The target is a tetratricopeptide repeat domain protein from Aquificota.

Target sequence: MSDRIDMLKKALEKDPENPLGLYGLGMEYMKMGNFEDAIVYLKKYLSVYDDQGAGYRALAQCYVKLGDIEKAIEAYERGIEQAKKYKHASMEKEFSQEIEILKGKIGKN

Starting nanobody binder, numbered sequentially along its chain: QGQLVESGGGLVQPGGSLRLSCADAGDGSLTGLAAWYRQAPGKERELVARIGANDETKYADFVKGRFTISRDNAKSTLYLQMNSLKPEDTAMYYCARYVFDFGSGSRHDYWGQGTRVTVSA

The predicted pose of the binder on its target:
Amino acid sequence: MSDRIDMLKKALEKDPENPLGLYGLGMEYMKMGNFEDAIVYLKKYLSVYDDQGAGYRALAQCYVKLGDIEKAIEAYERGIEQAKKYKHASMEKEFSQEIEILKGKIGKN
Amino acid sequence: QGQLVESGGGLVQPGGSLRLSCADAGDGSLTGLAAWYRQAPGKERELVARIGANDETKYADFVKGRFTISRDNAKSTLYLQMNSLKPEDTAMYYCARYVFDFGSGSRHDYWGQGTRVTVSA
Repeated sequence: MSDRIDMLKKALEKDPENPLGLYGLGMEYMKMGNFEDAIVYLKKYLSVYDDQGAGYRALAQCYVKLGDIEKAIEAYERGIEQAKKYKHASMEKEFSQEIEILKGKIGKN
Repeated sequence: QGQLVESGGGLVQPGGSLRLSCADAGDGSLTGLAAWYRQAPGKERELVARIGANDETKYADFVKGRFTISRDNAKSTLYLQMNSLKPEDTAMYYCARYVFDFGSGSRHDYWGQGTRVTVSA
């Protein structure tokens, strides 16, 4: 895990905005439970690459783990936009269901 | 891979406004990471503004709130609204877009030919 993070960081020194490296680091930090660093790299990835929805799913999951329900919903909403654009109907339905679950949590507070 | 075409440049008085547009000549999409650059005579090309695939924007320090980068809803046209123009803004303005190819692992940069902006009293 740490060896893979070091390798990905070195690759990004040569190409700081490479989406493969940015996404890879985001996923590695998620595996470690470091959701704050995961969000940093996932947001950079989403800025430089026209993601079809998976990156927004990962971002939303990080916000859920950190208890930021409003930002999780926002990330899923952006994921729905991308899923519609790329005609990923199952992903669109998945994200809509996740938003409804998260809205229920806010309503109970 | 279409050619990017800028428009909207011209001669304007200090304090005036211009709106630059950029589109793919082949009606291609301008999704993803895109930017406006400028180059004044004798100077290096410099970033003016960029808009991420996620629509987050970033501006050079010299913009100081005077310019706004945006895209239309169909993401077919990139804009730069330039207000409170100064003589120092005189330059060729270039639109750029970036496409990452996961197959090759390479980024491809596409540039327009530029549109001239002249700000003079």

All structures and outcomes here come from computation on the interface, not from experiment.

Q: What do the binder substitutions T31S in CDR1 and E56D in CDR2 do?

A: Predicted affinity rises, and both are carried forward. Ser31 keeps threonine's hydrogen bond to target Asp50 and adds one to target Lys85. Glu56 only grazes target Lys43, whereas Asp56 hydrogen-bonds to target Ser47. Smaller polar side chains may fit better, though either substitution could account for the gain.

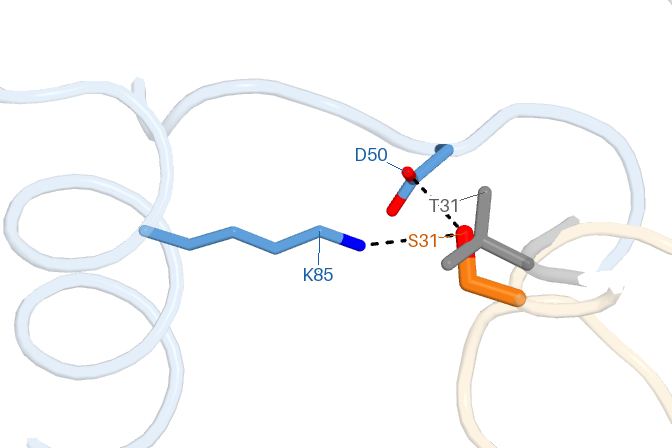
T31S beside target Asp50 and Lys85, with the old side chain gray, the new one orange and target residues blue. Throughout, dashed lines are the polar contacts of just the one model drawn; the text counts only contacts that most of the models share.

Q: How do R50T and D56L, both in CDR2, fare?

A: They score far below the best design so far and are dropped. The variant has no reliable placement on the target. Threonine lacks the charge for Arg50's salt bridge to target Glu17, and leucine's side chain cannot hydrogen-bond to target Ser47.

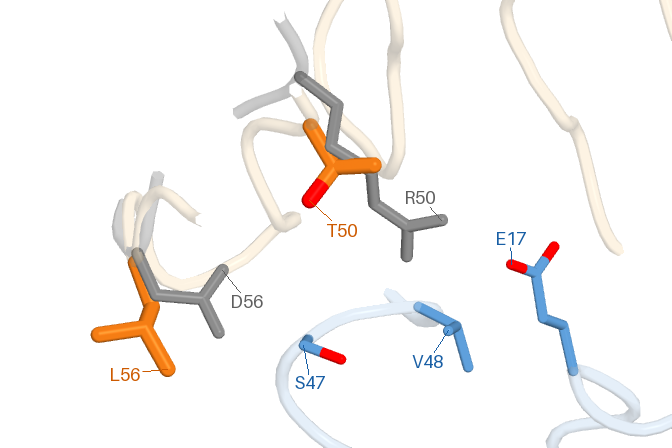
R50T and D56L with target Glu17, Ser47 and Val48.

Q: What about S31Y with R107A in CDR3?

A: Computed binding goes down sharply, so neither stays. Tyrosine may be too bulky where Ser31 bonds to target Asp50 and Lys85, while alanine removes a positive charge that lightly brushes target Glu17. The new contacts are too uncertain to describe.

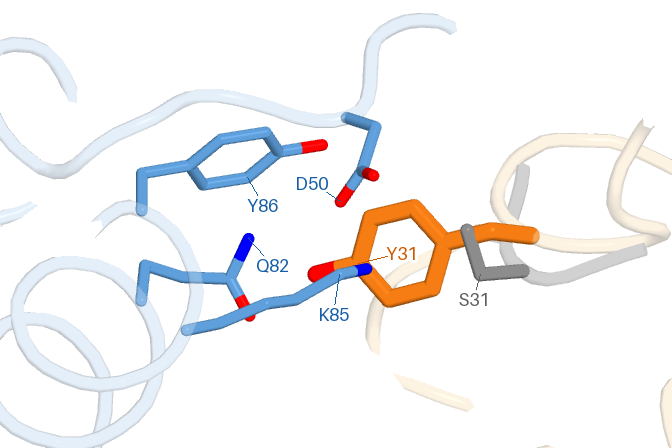
S31Y laid onto the earlier design's pose, near target Asp50, Gln82, Lys85 and Tyr86.

Q: What happens with G52N and A53D in CDR2?

A: The pair is predicted to be very harmful and is discarded. Gly52 skims target Ser47, and Ala53 bonds to that residue backbone to backbone. Larger side chains could disturb this close approach, although no dependable model of the complex emerges.

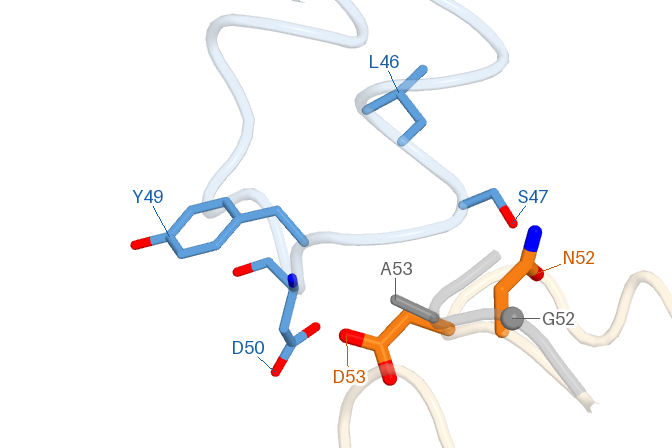
G52N and A53D laid onto the earlier design's pose, with target Leu46, Ser47, Tyr49 and Asp50.

Q: How does a round with L33Y in CDR1 and F102L in CDR3 turn out?

A: Predicted affinity falls, and neither is kept. Like Leu33, Tyr33 rests against target Val48, and it also contacts and hydrogen-bonds to target Glu17. Leu102 retains phenylalanine's contacts with target Pro19, Leu20 and Tyr49, while binder Phe100 gains contact with target Glu17 and Val48. These contacts do not explain the decline.

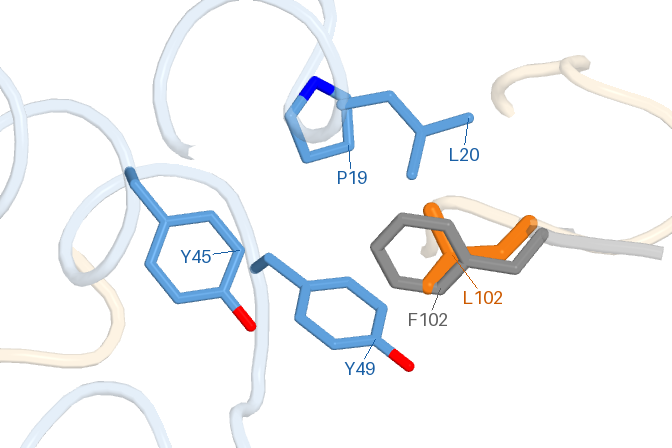
F102L with target Pro19, Leu20, Tyr45 and Tyr49.

Q: What follows from D55S and D56G in CDR2?

A: Computed binding drops steeply, so both aspartates stay. The substitutions remove the carboxylates behind Asp55's salt bridge to target Arg78 and Asp56's hydrogen bond to target Ser47. That may be why the variant cannot be placed with confidence.

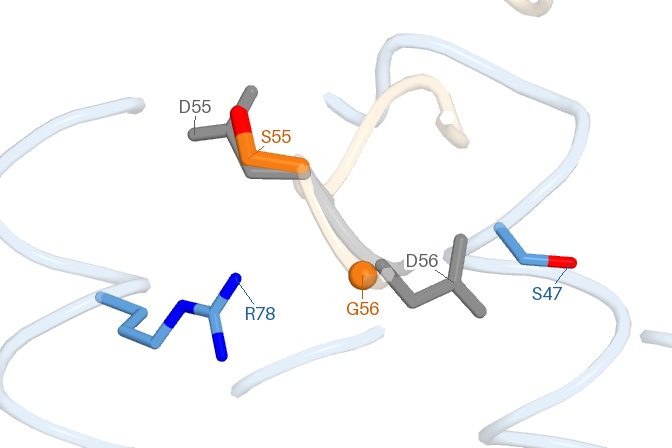
D55S and D56G with target Ser47 and Arg78.

Q: And R50K with G52A?

A: This variant scores far below the best design so far and is set aside, its binding position unresolved. Lysine keeps the charge but may not match arginine's reach toward target Glu17. Alanine adds a methyl group near target Ser47, where the loop may need glycine's small size or flexibility.

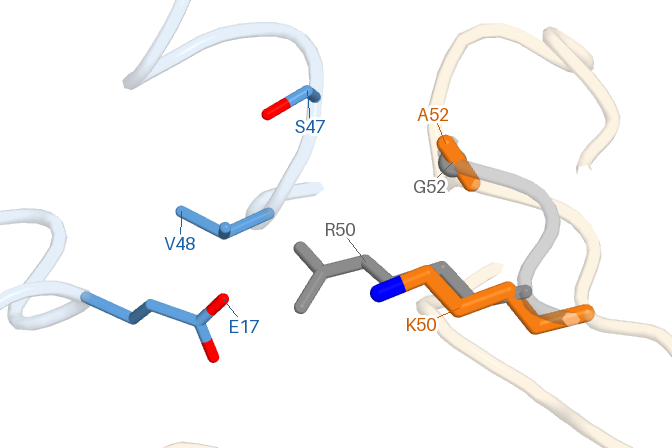
R50K and G52A with target Glu17, Ser47 and Val48.

Q: What is the effect of Y98F and F102M in CDR3?

A: Predicted affinity rises greatly, and both join the best design so far. Neither Tyr98 nor Phe98 contacts the target consistently. Met102 keeps phenylalanine's contacts with target Leu20 and Tyr49 but loses the one with Pro19. Flexible methionine may fit this hydrophobic patch better, or Phe98 may influence the loop indirectly; the contacts alone do not explain the gain.

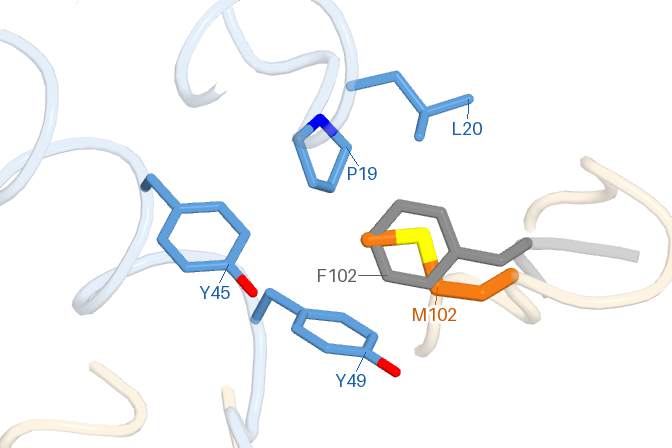
F102M with target Pro19, Leu20, Tyr45 and Tyr49.

Q: How do A53G and R107W compare?

A: They score far lower and are not retained. In the best design so far, Arg107 now forms a salt bridge with target Asp15, which tryptophan cannot replace. Glycine could loosen the backbone that bonds to target Ser47. The variant's own contacts remain uncertain.

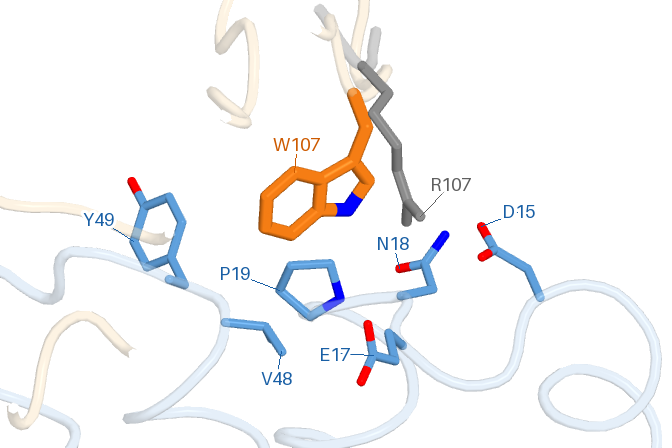
R107W laid onto the earlier design's pose, near target Asp15, Glu17, Asn18 and Pro19.

Q: What if R107W comes with M102P?

A: Computed binding goes far down, and both are rejected. No trustworthy complex is predicted. Besides the lost charge facing target Asp15, proline may bend CDR3 and give up methionine's reach to target Leu20 and Tyr49.

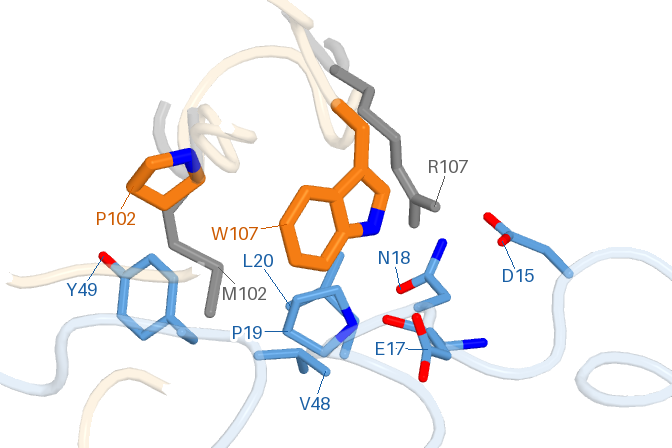
M102P and R107W laid onto the earlier design's pose, near target Asp15, Leu20 and Tyr49.

Q: Where do G52Y and M102F lead?

A: Predicted affinity falls sharply, so Gly52 and Met102 remain. Tyrosine may crowd the approach to target Ser47, while phenylalanine restores the earlier ring facing target Leu20 and Tyr49. The variant's placement is unclear, and the two effects cannot be separated.

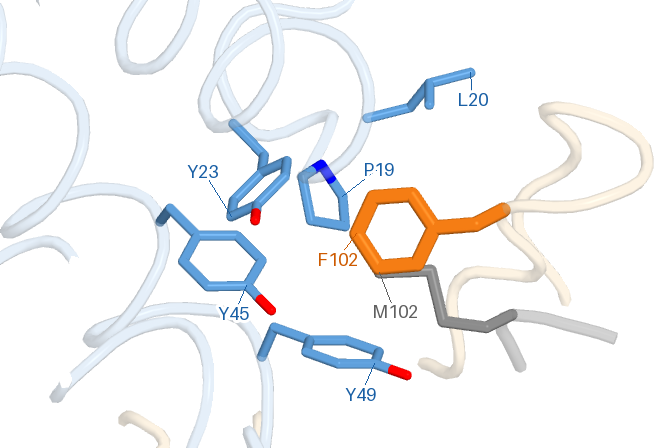
M102F with target Pro19, Leu20, Tyr23, Tyr45 and Tyr49.

Q: What does a round with L33N and D55G show?

A: The pair is predicted to be strongly harmful and is dropped. Leu33's hydrophobic contact with target Val48 gives way to Asn33's faint contacts with target Glu17, Ser47 and Val48. Gly55 hardly reaches target Arg78, so that salt bridge is gone. Binder Asp56 also loses its bond to target Ser47, and binder Ala53's added contact with target Tyr49 apparently cannot compensate.

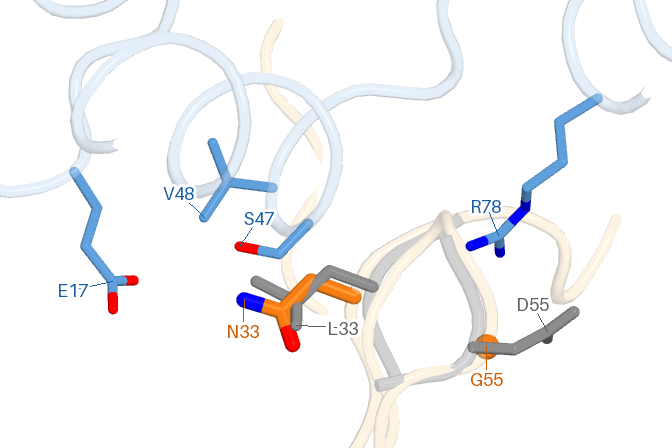
L33N and D55G with target Glu17, Ser47, Val48 and Arg78.

Q: How does the design respond to S31N with N54W in CDR2?

A: Computed binding drops a long way, and neither is adopted. Asn54 nestles against target Leu46 and Ser47, with backbone hydrogen bonds to target Leu46 and Arg78. Tryptophan may not fit there, and Asn31 may miss serine's bonds to target Asp50 and Lys85, but the model is too uncertain to tell.

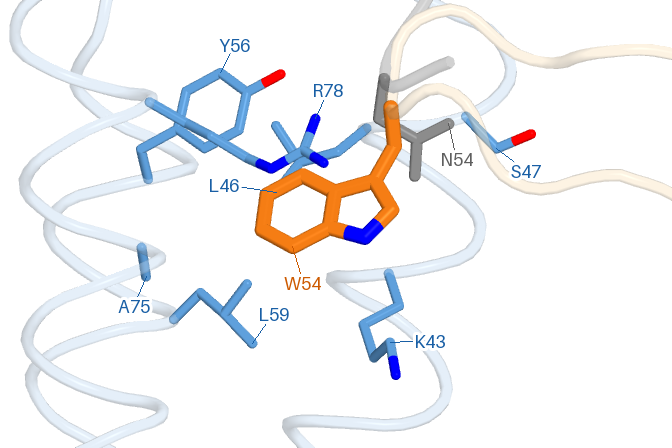
N54W among target Lys43, Leu46, Ser47, Tyr56 and Arg78.

Q: What about M102A together with R107W?

A: They score far below the best design so far, which stands. Alanine is probably too short to cover target Leu20 and Tyr49, and tryptophan offers target Asp15 no charge. No clear binding arrangement emerges.

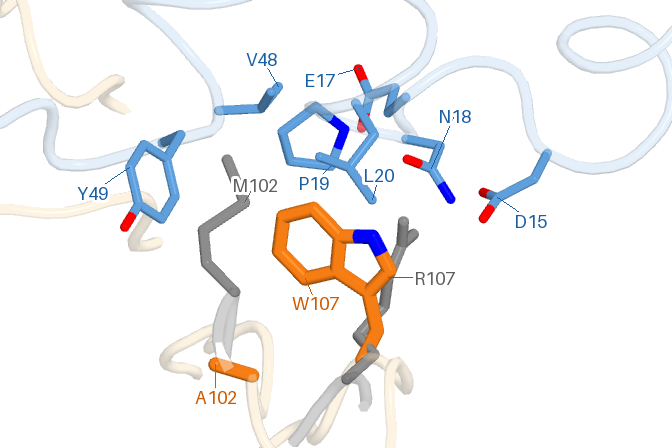
M102A and R107W laid onto the earlier design's pose, near target Asp15, Leu20 and Tyr49.

Q: What comes of N54M and D56N?

A: Predicted affinity falls steeply, and both are discarded. Methionine puts a longer, nonpolar chain where Asn54 meets target Leu46 and Ser47. Asn56 could still hydrogen-bond to target Ser47, but lacks aspartate's charge. Without a reliable structure, either remains a possible cause.

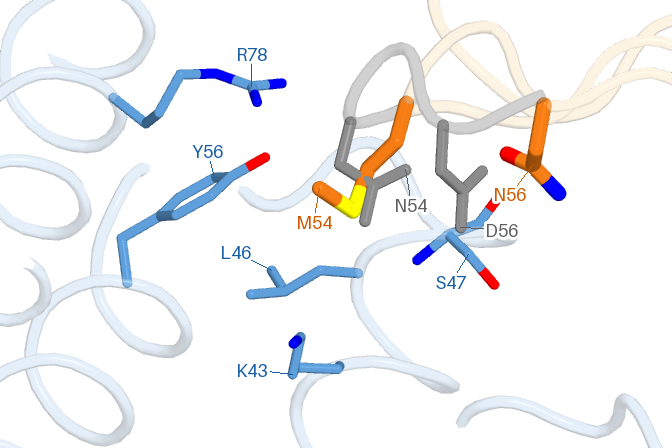
N54M and D56N with target Lys43, Leu46, Ser47, Tyr56 and Arg78.

Q: How does S31T fare alongside R107W?

A: The combination is predicted to be very harmful and is not kept. Its contacts are unresolved, but Thr31 in the starting design lacks serine's bond to target Lys85, and tryptophan cannot form the salt bridge to target Asp15. Every variant with R107W scores far lower, which casts suspicion on it, though it is never tested alone.

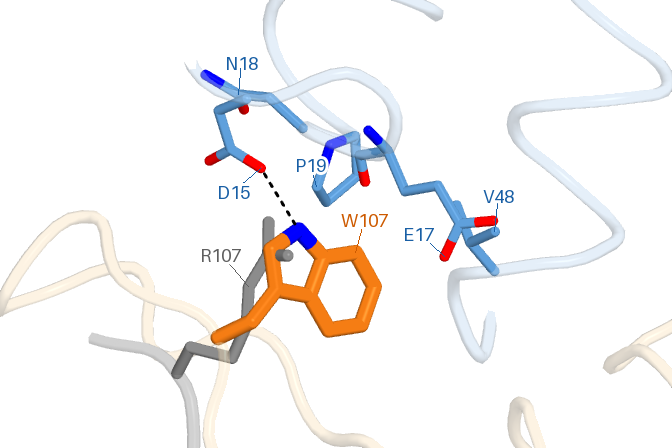
R107W with target Asp15, Glu17, Asn18, Pro19 and Val48.

Q: What do R50Q and N54V do?

A: Computed binding goes down heavily, and neither is carried forward. Neutral glutamine cannot form a salt bridge with target Glu17, and branched valine may distort the backbone near target Leu46 and Arg78. The prediction settles on no firm placement.

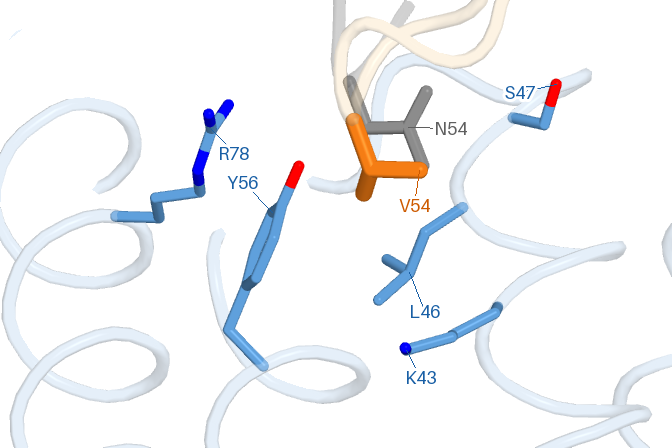
N54V with target Lys43, Leu46, Ser47, Tyr56 and Arg78.

Q: Which design is best overall?

A: The one carrying T31S, E56D, Y98F and F102M. It scores far above the start, and its interface is predicted with moderate confidence.

Final sequence: QGQLVESGGGLVQPGGSLRLSCADAGDGSLSGLAAWYRQAPGKERELVARIGANDDTKYADFVKGRFTISRDNAKSTLYLQMNSLKPEDTAMYYCARFVFDMGSGSRHDYWGQGTRVTVSA

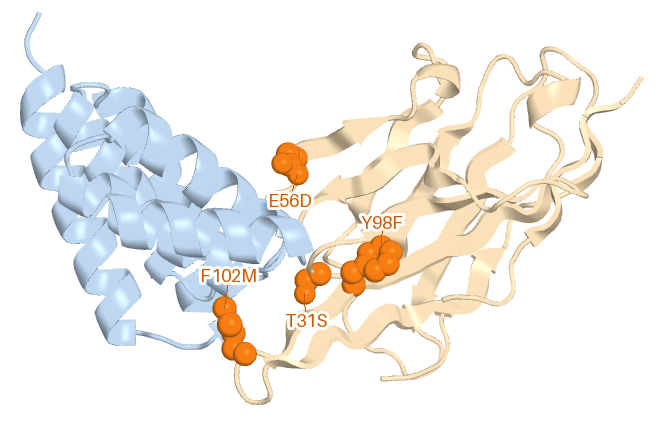
The whole final complex, with the target pale blue, the binder pale orange and side chains that differ from the start as orange spheres.

Q: What does this target want from a binder?

A: The predictions favor complementary charges: binder Arg50 against target Glu17, binder Asp55 against target Arg78, and binder Arg107 against target Asp15. They also favor hydrophobic side chains, with binder Leu33 on target Val48, and binder Phe100 and Met102 together covering target Pro19, Leu20 and Tyr49. Binder Phe98 accompanies them without steady contact.

Elsewhere, compact residues are preferred. Binder Ser31 hydrogen-bonds to target Asp50 and Lys85, and binder Asp56 to target Ser47, while the binder's Gly52, Ala53 and Asn54 bring CDR2 close to the backbone of target Leu46 and Ser47.

Because the substitutions come in pairs, each single preference is an inference. On that basis, the predictions argue against removing the salt bridges, adding bulk at binder positions 31 and 52 to 54, making position 33 polar, or replacing Met102 with alanine or proline.